# Interface mutations in a minibinder against an HTH dtxR-type domain-containing protein

The target was an HTH dtxR-type domain-containing protein from Bacillota.

Target sequence: MELRASGEDYLEAVLVLDQSMEQVRAIDVAQYLGFAKTSVSHGLRLLREGGFLDRDAAGYLHLTEIGRETAEKIYARHCFFAQWLTGAGIDPETAERDACRMEHAISEESFRILMKALEKR

Starting binder sequence: SLEERLMALARETFPNPEEDSQETPNRKARRLGRAVARALRRARPSREERRRIIRELLVLMRRALPSARKAIHEFVRAFRAQ

Computed backbone of the complex, before any changes:
Amino acid sequence: MELRASGEDYLEAVLVLDQSMEQVRAIDVAQYLGFAKTSVSHGLRLLREGGFLDRDAAGYLHLTEIGRETAEKIYARHCFFAQWLTGAGIDPETAERDACRMEHAISEESFRILMKALEKR
Amino acid sequence: SLEERLMALARETFPNPEEDSQETPNRKARRLGRAVARALRRARPSREERRRIIRELLVLMRRALPSARKAIHEFVRAFRAQ
Repeated sequence: MELRASGEDYLEAVLVLDQSMEQVRAIDVAQYLGFAKTSVSHGLRLLREGGFLDRDAAGYLHLTEIGRETAEKIYARHCFFAQWLTGAGIDPETAERDACRMEHAISEESFRILMKALEKR
Repeated sequence: SLEERLMALARETFPNPEEDSQETPNRKARRLGRAVARALRRARPSREERRRIIRELLVLMRRALPSARKAIHEFVRAFRAQ
């Protein structure tokens, strides 16, 4: 299942929290993003149904291997665009902001092909 | 308290935009992550307190920086490496 931009944002939030604390709950994600818990719970359920997250018996969230890999690929797209924009002369704060938008606008397949095309130049 | 001290450190690390600092937000985030990890290891707070502190620090960084995404990842990476 291919994630929409909002799903990618939820997945990134879970990655950050999972890497920094021992036990992640839906309320932690909601507080981190500043969203209502009901909206976040819906998005997290879609991620679980898609195989990106698991929820254990105590209600704690865990990234699946696929979930972690997907989140890392999305962050790699961000880093590439931010570096490319700064290398072109765009100030770092603007580059970071634009890279956040660009990382969701491109599919992983298109990004991979783009990367190969740029390497040949 | 431990939480108050670490939140104060975070606020000193990411002051208002008018600060004339040569340290980049990413480098500041790495430095903060290392300091927080060391402080938590020494103080050994309860699991609940540790969770609350980390969550509040991440929220602070997300709100304080208009383009916080990479800085937050740098904080987390440095924190985990300790």

All structures and effects on binding described here were computed rather than measured in an experiment.

## E74Y

E74Y gave a predicted loss against the starting design, which remained the baseline. Glutamate and tyrosine at this helix 4 position both only grazed target Y75, so the ring added little packing. Elsewhere, binder R77 gained a salt bridge to target E72 and binder S67 lost its packing against target E96. These shifts did not clearly explain the result.

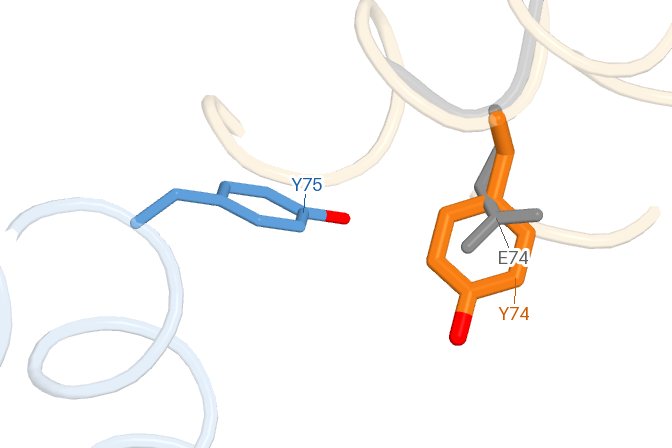
E74Y beside target Y75, with the old side chain in gray, the new one in orange and the target in blue. Dashes in these pictures mark polar contacts in a single prediction; the description keeps to bonds found in a majority of the models.

## Q22P+R55L

With Q22P+R55L, computed binding rose sharply, and this mutant became the baseline. In binder helix 3, R55 had formed a salt bridge with target D28 and a hydrogen bond with Q31. Leucine gave up those bonds but still lay against both residues and also reached target Y32, suggesting that this patch suited nonpolar packing. Position 22, in helix 2, made no steady contact before or after, although proline may have stiffened the local backbone. Neither mutation was tested alone.

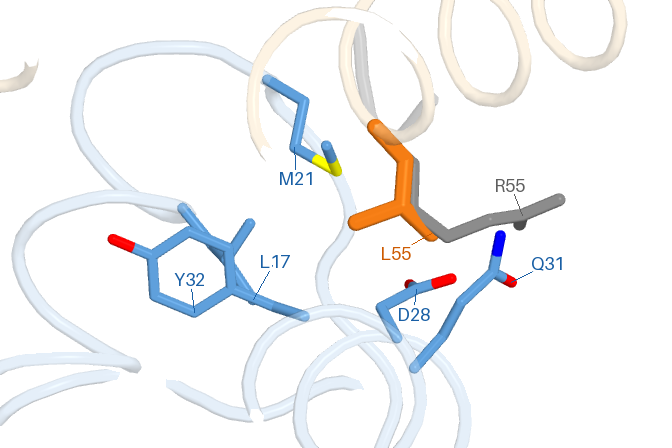
R55L with target L17, M21, D28, Q31 and Y32.

## P25R+N26R

The P25R+N26R mutant ranked higher and was carried forward. Neither original helix 2 residue had engaged the target consistently. Binder R25 now formed a salt bridge with target E93, and binder R26 with target E96. Nearby, binder P22 settled against target P92, and binder S67 hydrogen-bonded to target E93. Long, positively charged side chains probably complemented this acidic stretch, though their separate contributions were unresolved.

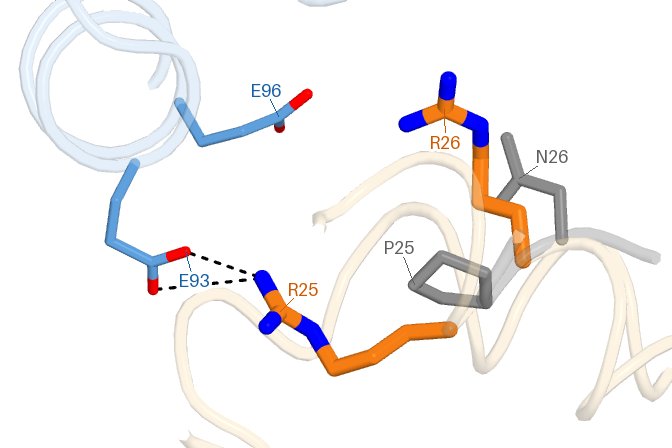
P25R+N26R with target E93 and E96.

## K70S

K70S produced a predicted gain and joined the baseline. The helix 4 lysine had contacted target Y75, H78 and C79 and formed a salt bridge with E96. Serine made only a hydrogen bond to target E96. The reduced contact did not itself explain the gain, but a small polar residue may have fitted where a long, charged one was costly to bury.

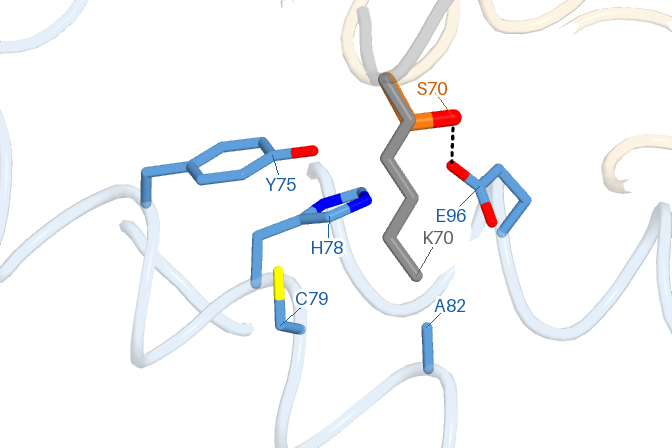
K70S with target Y75, H78, C79, A82 and E96.

## S67A+S70E

By the model, S67A+S70E was less likely to bind, and it was set aside. Binder S67, in the loop before helix 4, lost its hydrogen bond to target E93, with alanine resting against target P92 instead. Binder E70 touched target C79 but lacked the serine's bond to E96. The salt bridge from binder R25 to target E93 also disappeared. Lost polar contacts and added negative charge near an acidic surface were both plausible causes.

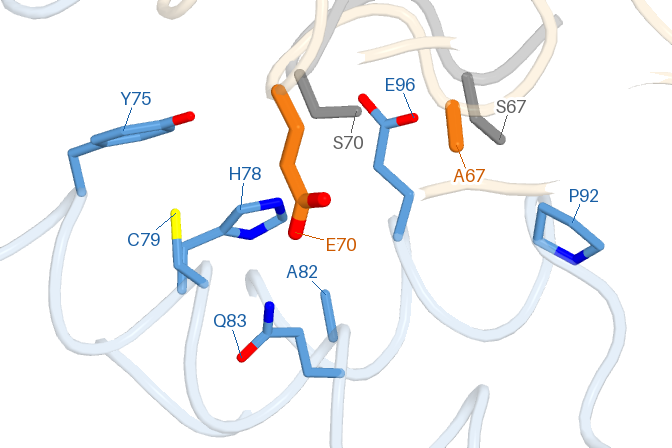
S67A+S70E with target Y75, H78, C79, A82, Q83, P92 and E96.

## F79E

F79E caused a large predicted loss and was rejected. Near the end of helix 4, phenylalanine had rested against target S20, which glutamate scarcely reached. The salt bridges from binder R25 and R26 were also lost, as was the contact of binder I54 with target M21. Such widespread changes suggested that replacing the ring with a charge disturbed how the binder's helices sat on the target.

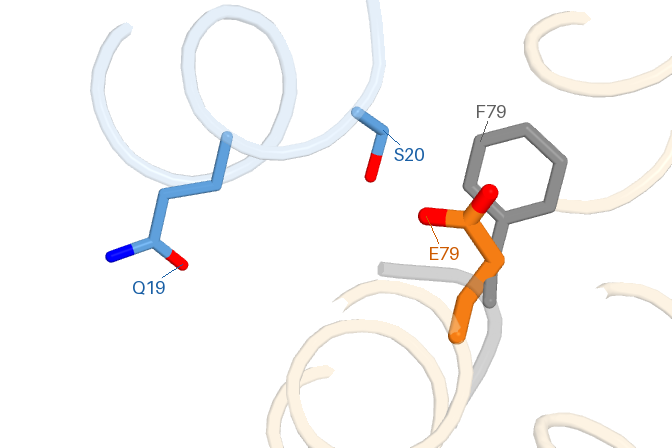
F79E with target Q19 and S20.

## I72A

Computed binding went down with I72A, so the baseline stood. The helix 4 isoleucine had lain against target V16 and Y32, whereas alanine kept only a glancing contact with Y32. Binder R62 and R80 also lost hydrogen bonds to the target backbone. Alanine was probably too small to cover this hydrophobic patch, and a new salt bridge from binder R69 to target D9 did not compensate.

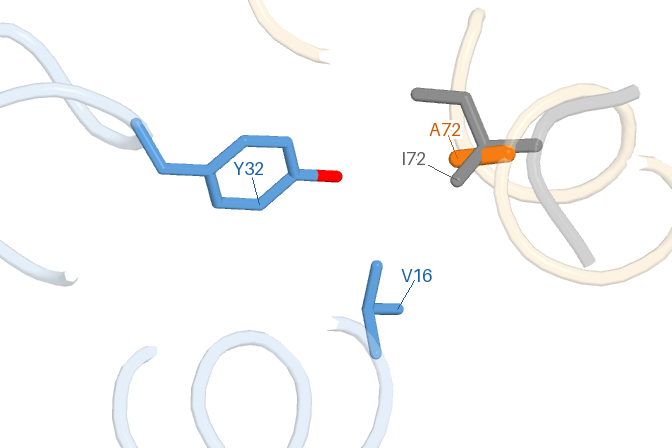
I72A with target V16 and Y32.

## R25Y+R26Q

R25Y+R26Q was expected to be a weaker binder and was not retained. The helix 2 salt bridges to target E93 and E96 vanished, and neither replacement found a lasting partner. Binder S67 also lost its hydrogen bond to target E93. Like the original proline and asparagine, this neutral pair fell short of the arginines, supporting a role for positive charge here.

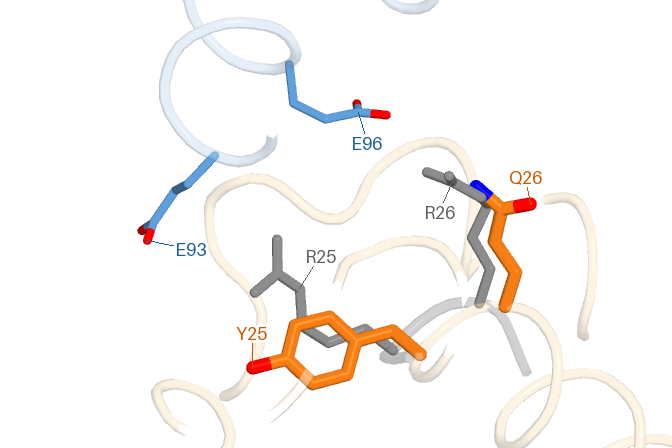
R25Y+R26Q with target E93 and E96.

## P22R+R69K

P22R+R69K left computed binding about the same, and the baseline was kept. Binder R22 formed a salt bridge with target E96 while binder R26 lost its own, apparently exchanging one partner for another. In helix 4, K69 preserved the arginine's salt bridges to target E12 and E103 and its packing against Y75 and C100. Either positive side chain therefore seemed workable at position 69.

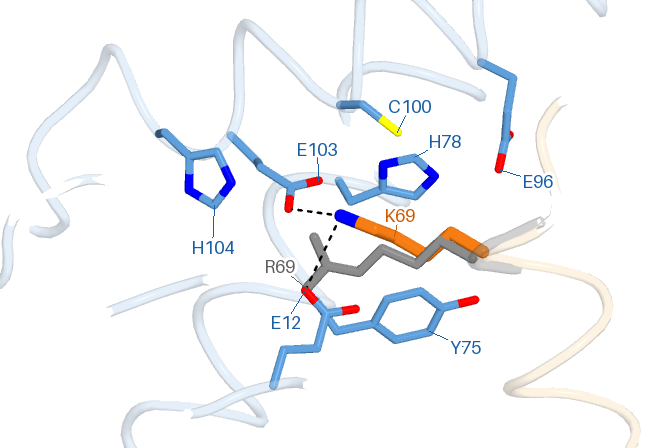
R69K with target E12, Y75, H78, E96, C100, E103 and H104.

## P66G

P66G ranked lower and was discarded. The loop proline had only brushed target E93, and glycine made no stable contact. However, neighbouring binder S67 lost its interactions with target E93 and E96, and binder L55 lost contact with target Y32. Proline may have helped indirectly, holding the loop in a shape that flexible glycine did not maintain.

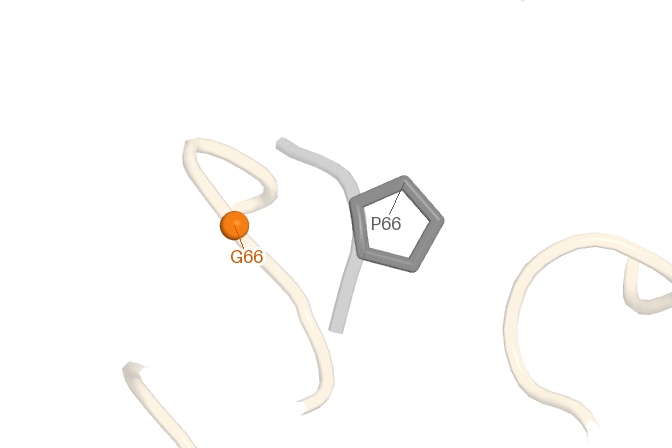
P66G with the old binder laid onto the new pose and no target residue close enough to be drawn.

## L55K+R80E

The L55K+R80E mutant showed a predicted loss and was not adopted. Binder K55 formed a salt bridge with target D28 and a hydrogen bond with Q31, but gave up leucine's packing against M21 and Y32. In helix 4, E80 still touched target Q19 but lacked the arginine's hydrogen bond to its backbone. The result fitted a preference for leucine over positive residues at position 55, although R80E could also have been responsible.

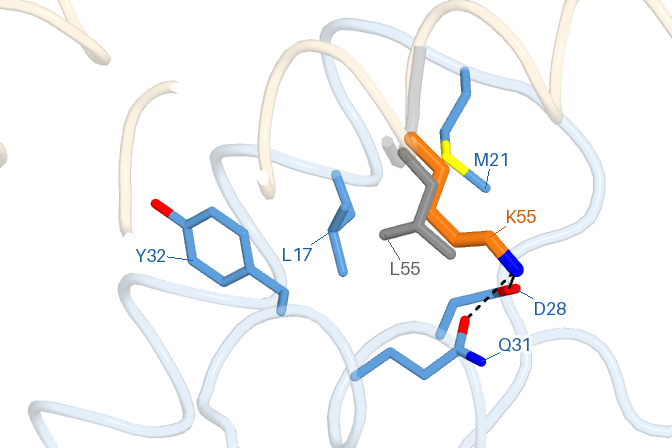
L55K with target L17, M21, D28, Q31 and Y32.

## I54L

I54L ranked about level with the baseline, which kept its isoleucine. That helix 3 residue had sat against target S20 and M21, while leucine touched both only lightly. With no other contacts altered, the position appeared to tolerate a differently branched hydrophobic side chain of the same size.

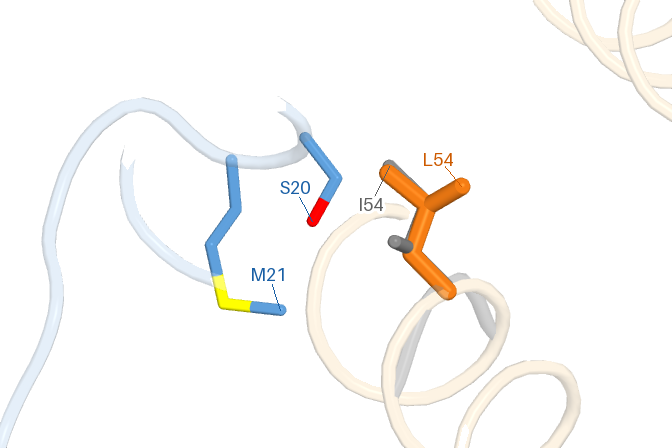
I54L with target S20 and M21.

## P66Y+V76T

P66Y+V76T lowered computed binding, and neither mutation was kept. Binder Y66 lay against target E93 and hydrogen-bonded to R97. In helix 4, T76 traded valine's packing against target Q19 and S20 for contact with V16 and a hydrogen bond to Q19, while binder R80 lost its bond to that residue's backbone. The new bonds may have failed to offset a looser loop or a more polar residue at position 76.

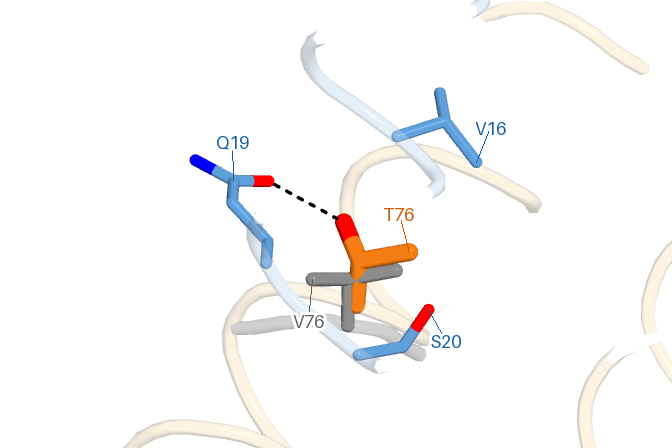
V76T with target V16, Q19 and S20.

## S67Y+H73R

By the model, S67Y+H73R was about as likely to bind as the baseline, which stayed in place. Binder Y67 lost the serine's hydrogen bond but spread across target E93, E96 and R97. In helix 4, R73 kept histidine's contact with target Y75 and added salt bridges to E12 and E72. Binder R69 gained a salt bridge to target D9 but lost packing against E12 and C100, so gains and losses may have cancelled.

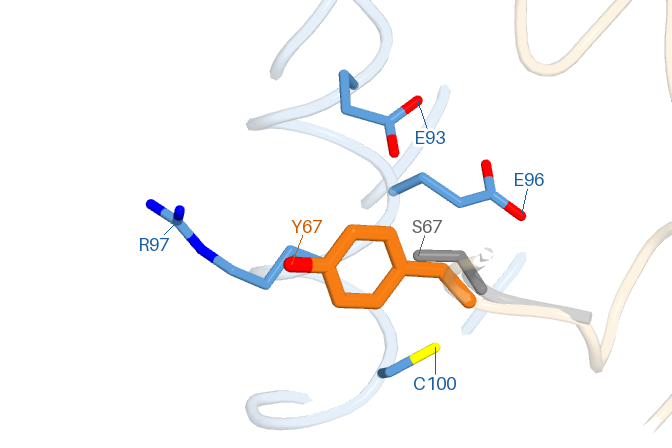
S67Y with target E93, E96, R97 and C100.

## R62V

R62V was expected to be a far weaker binder and was rejected. The helix 3 arginine had lain along target Y32 and L33 and hydrogen-bonded to the L33 backbone. The mutant adopted a different pose, with V62 against target R101 and M102. Valine has neither the reach nor the side-chain hydrogen-bond donors of arginine, which had probably helped anchor the original pose.

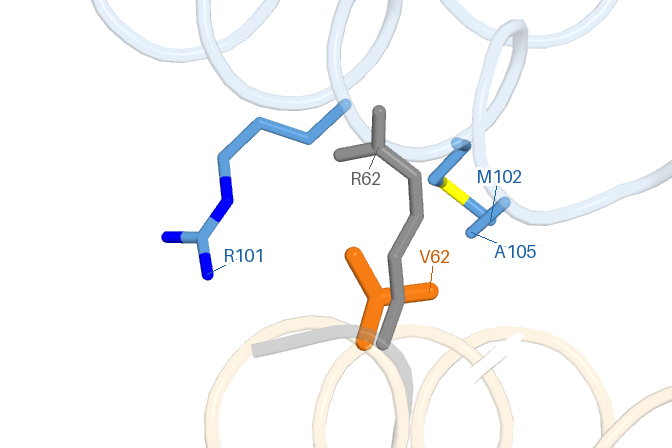
R62V with target R101, M102 and A105, with the old binder laid onto the new pose.

## H73R

H73R alone brought no clear predicted change and was not carried forward. Arginine again kept the contact with target Y75 and formed salt bridges with E12 and E72. Meanwhile, binder I54 lost contact with target M21, and binder R69 with target C100. The added charge pairing may have been offset by this lost packing.

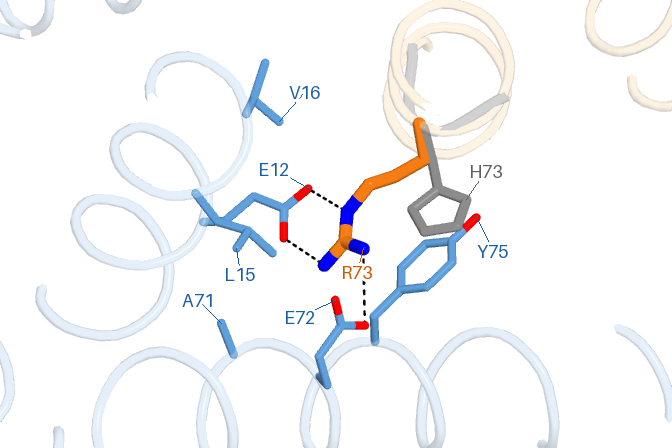
H73R with target E12, L15, V16, A71, E72 and Y75.

## R47P+S67T

Computed binding held roughly steady with R47P+S67T, leaving the baseline unchanged. In helix 3, proline removed the salt bridge from binder R47 to target E22. Binder T67 preserved serine's interactions with target E93 and E96 and also touched R97, while binder S70 lost its hydrogen bond to target E96. Either the lost contacts mattered little or threonine made up for them.

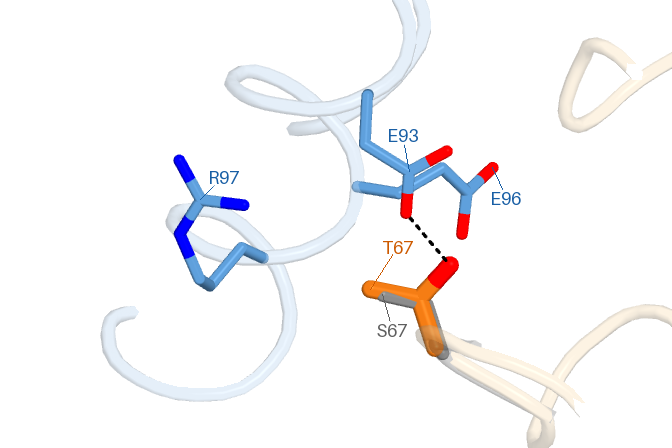
S67T with target E93, E96 and R97.

## Q22P+P25R+N26R+R55L+K70S

The best design overall combined Q22P+P25R+N26R+R55L+K70S. It ranked far higher than the start, and its interface was predicted with confidence.

Final binder sequence: SLEERLMALARETFPNPEEDSPETRRRKARRLGRAVARALRRARPSREERRRIILELLVLMRRALPSARSAIHEFVRAFRAQ

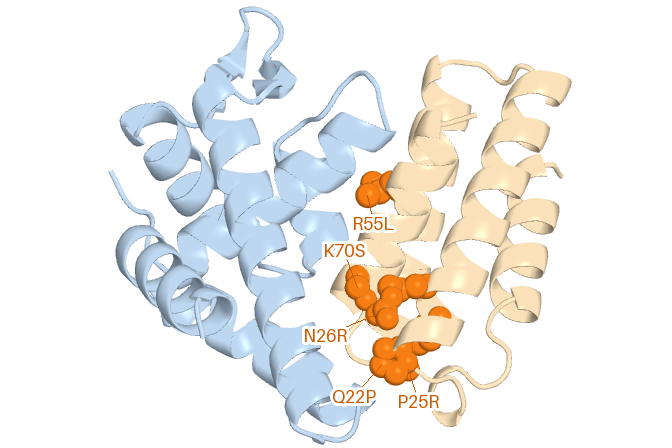
The final complex, with the target in pale blue, the binder in pale orange and side chains that differ from the start as orange spheres.

The predictions favored a hydrophobic binder face of I54, L55, L58, I72, V76 and F79 over the target surface around V16, S20, M21 and Y32, with binder R62 reaching the backbone of target L33. They also favored arginines at binder positions 25 and 26, opposite target E93 and E96, proline at 66 and a small polar residue at 70. Either arginine or lysine at binder position 69 paired with target E12 and E103, and positions 54, 67 and 73 tolerated some substitution.

By the model, the changes most worth avoiding were a negative charge in place of binder F79 and a short nonpolar residue in place of R62. Shrinking I72, putting glycine at 66 or tyrosine at 74, and neutralizing positions 25 and 26 were also disfavored, as were the variants with a positive charge at 55. Extra salt bridges did not reliably raise predicted binding, particularly when packing was lost with them.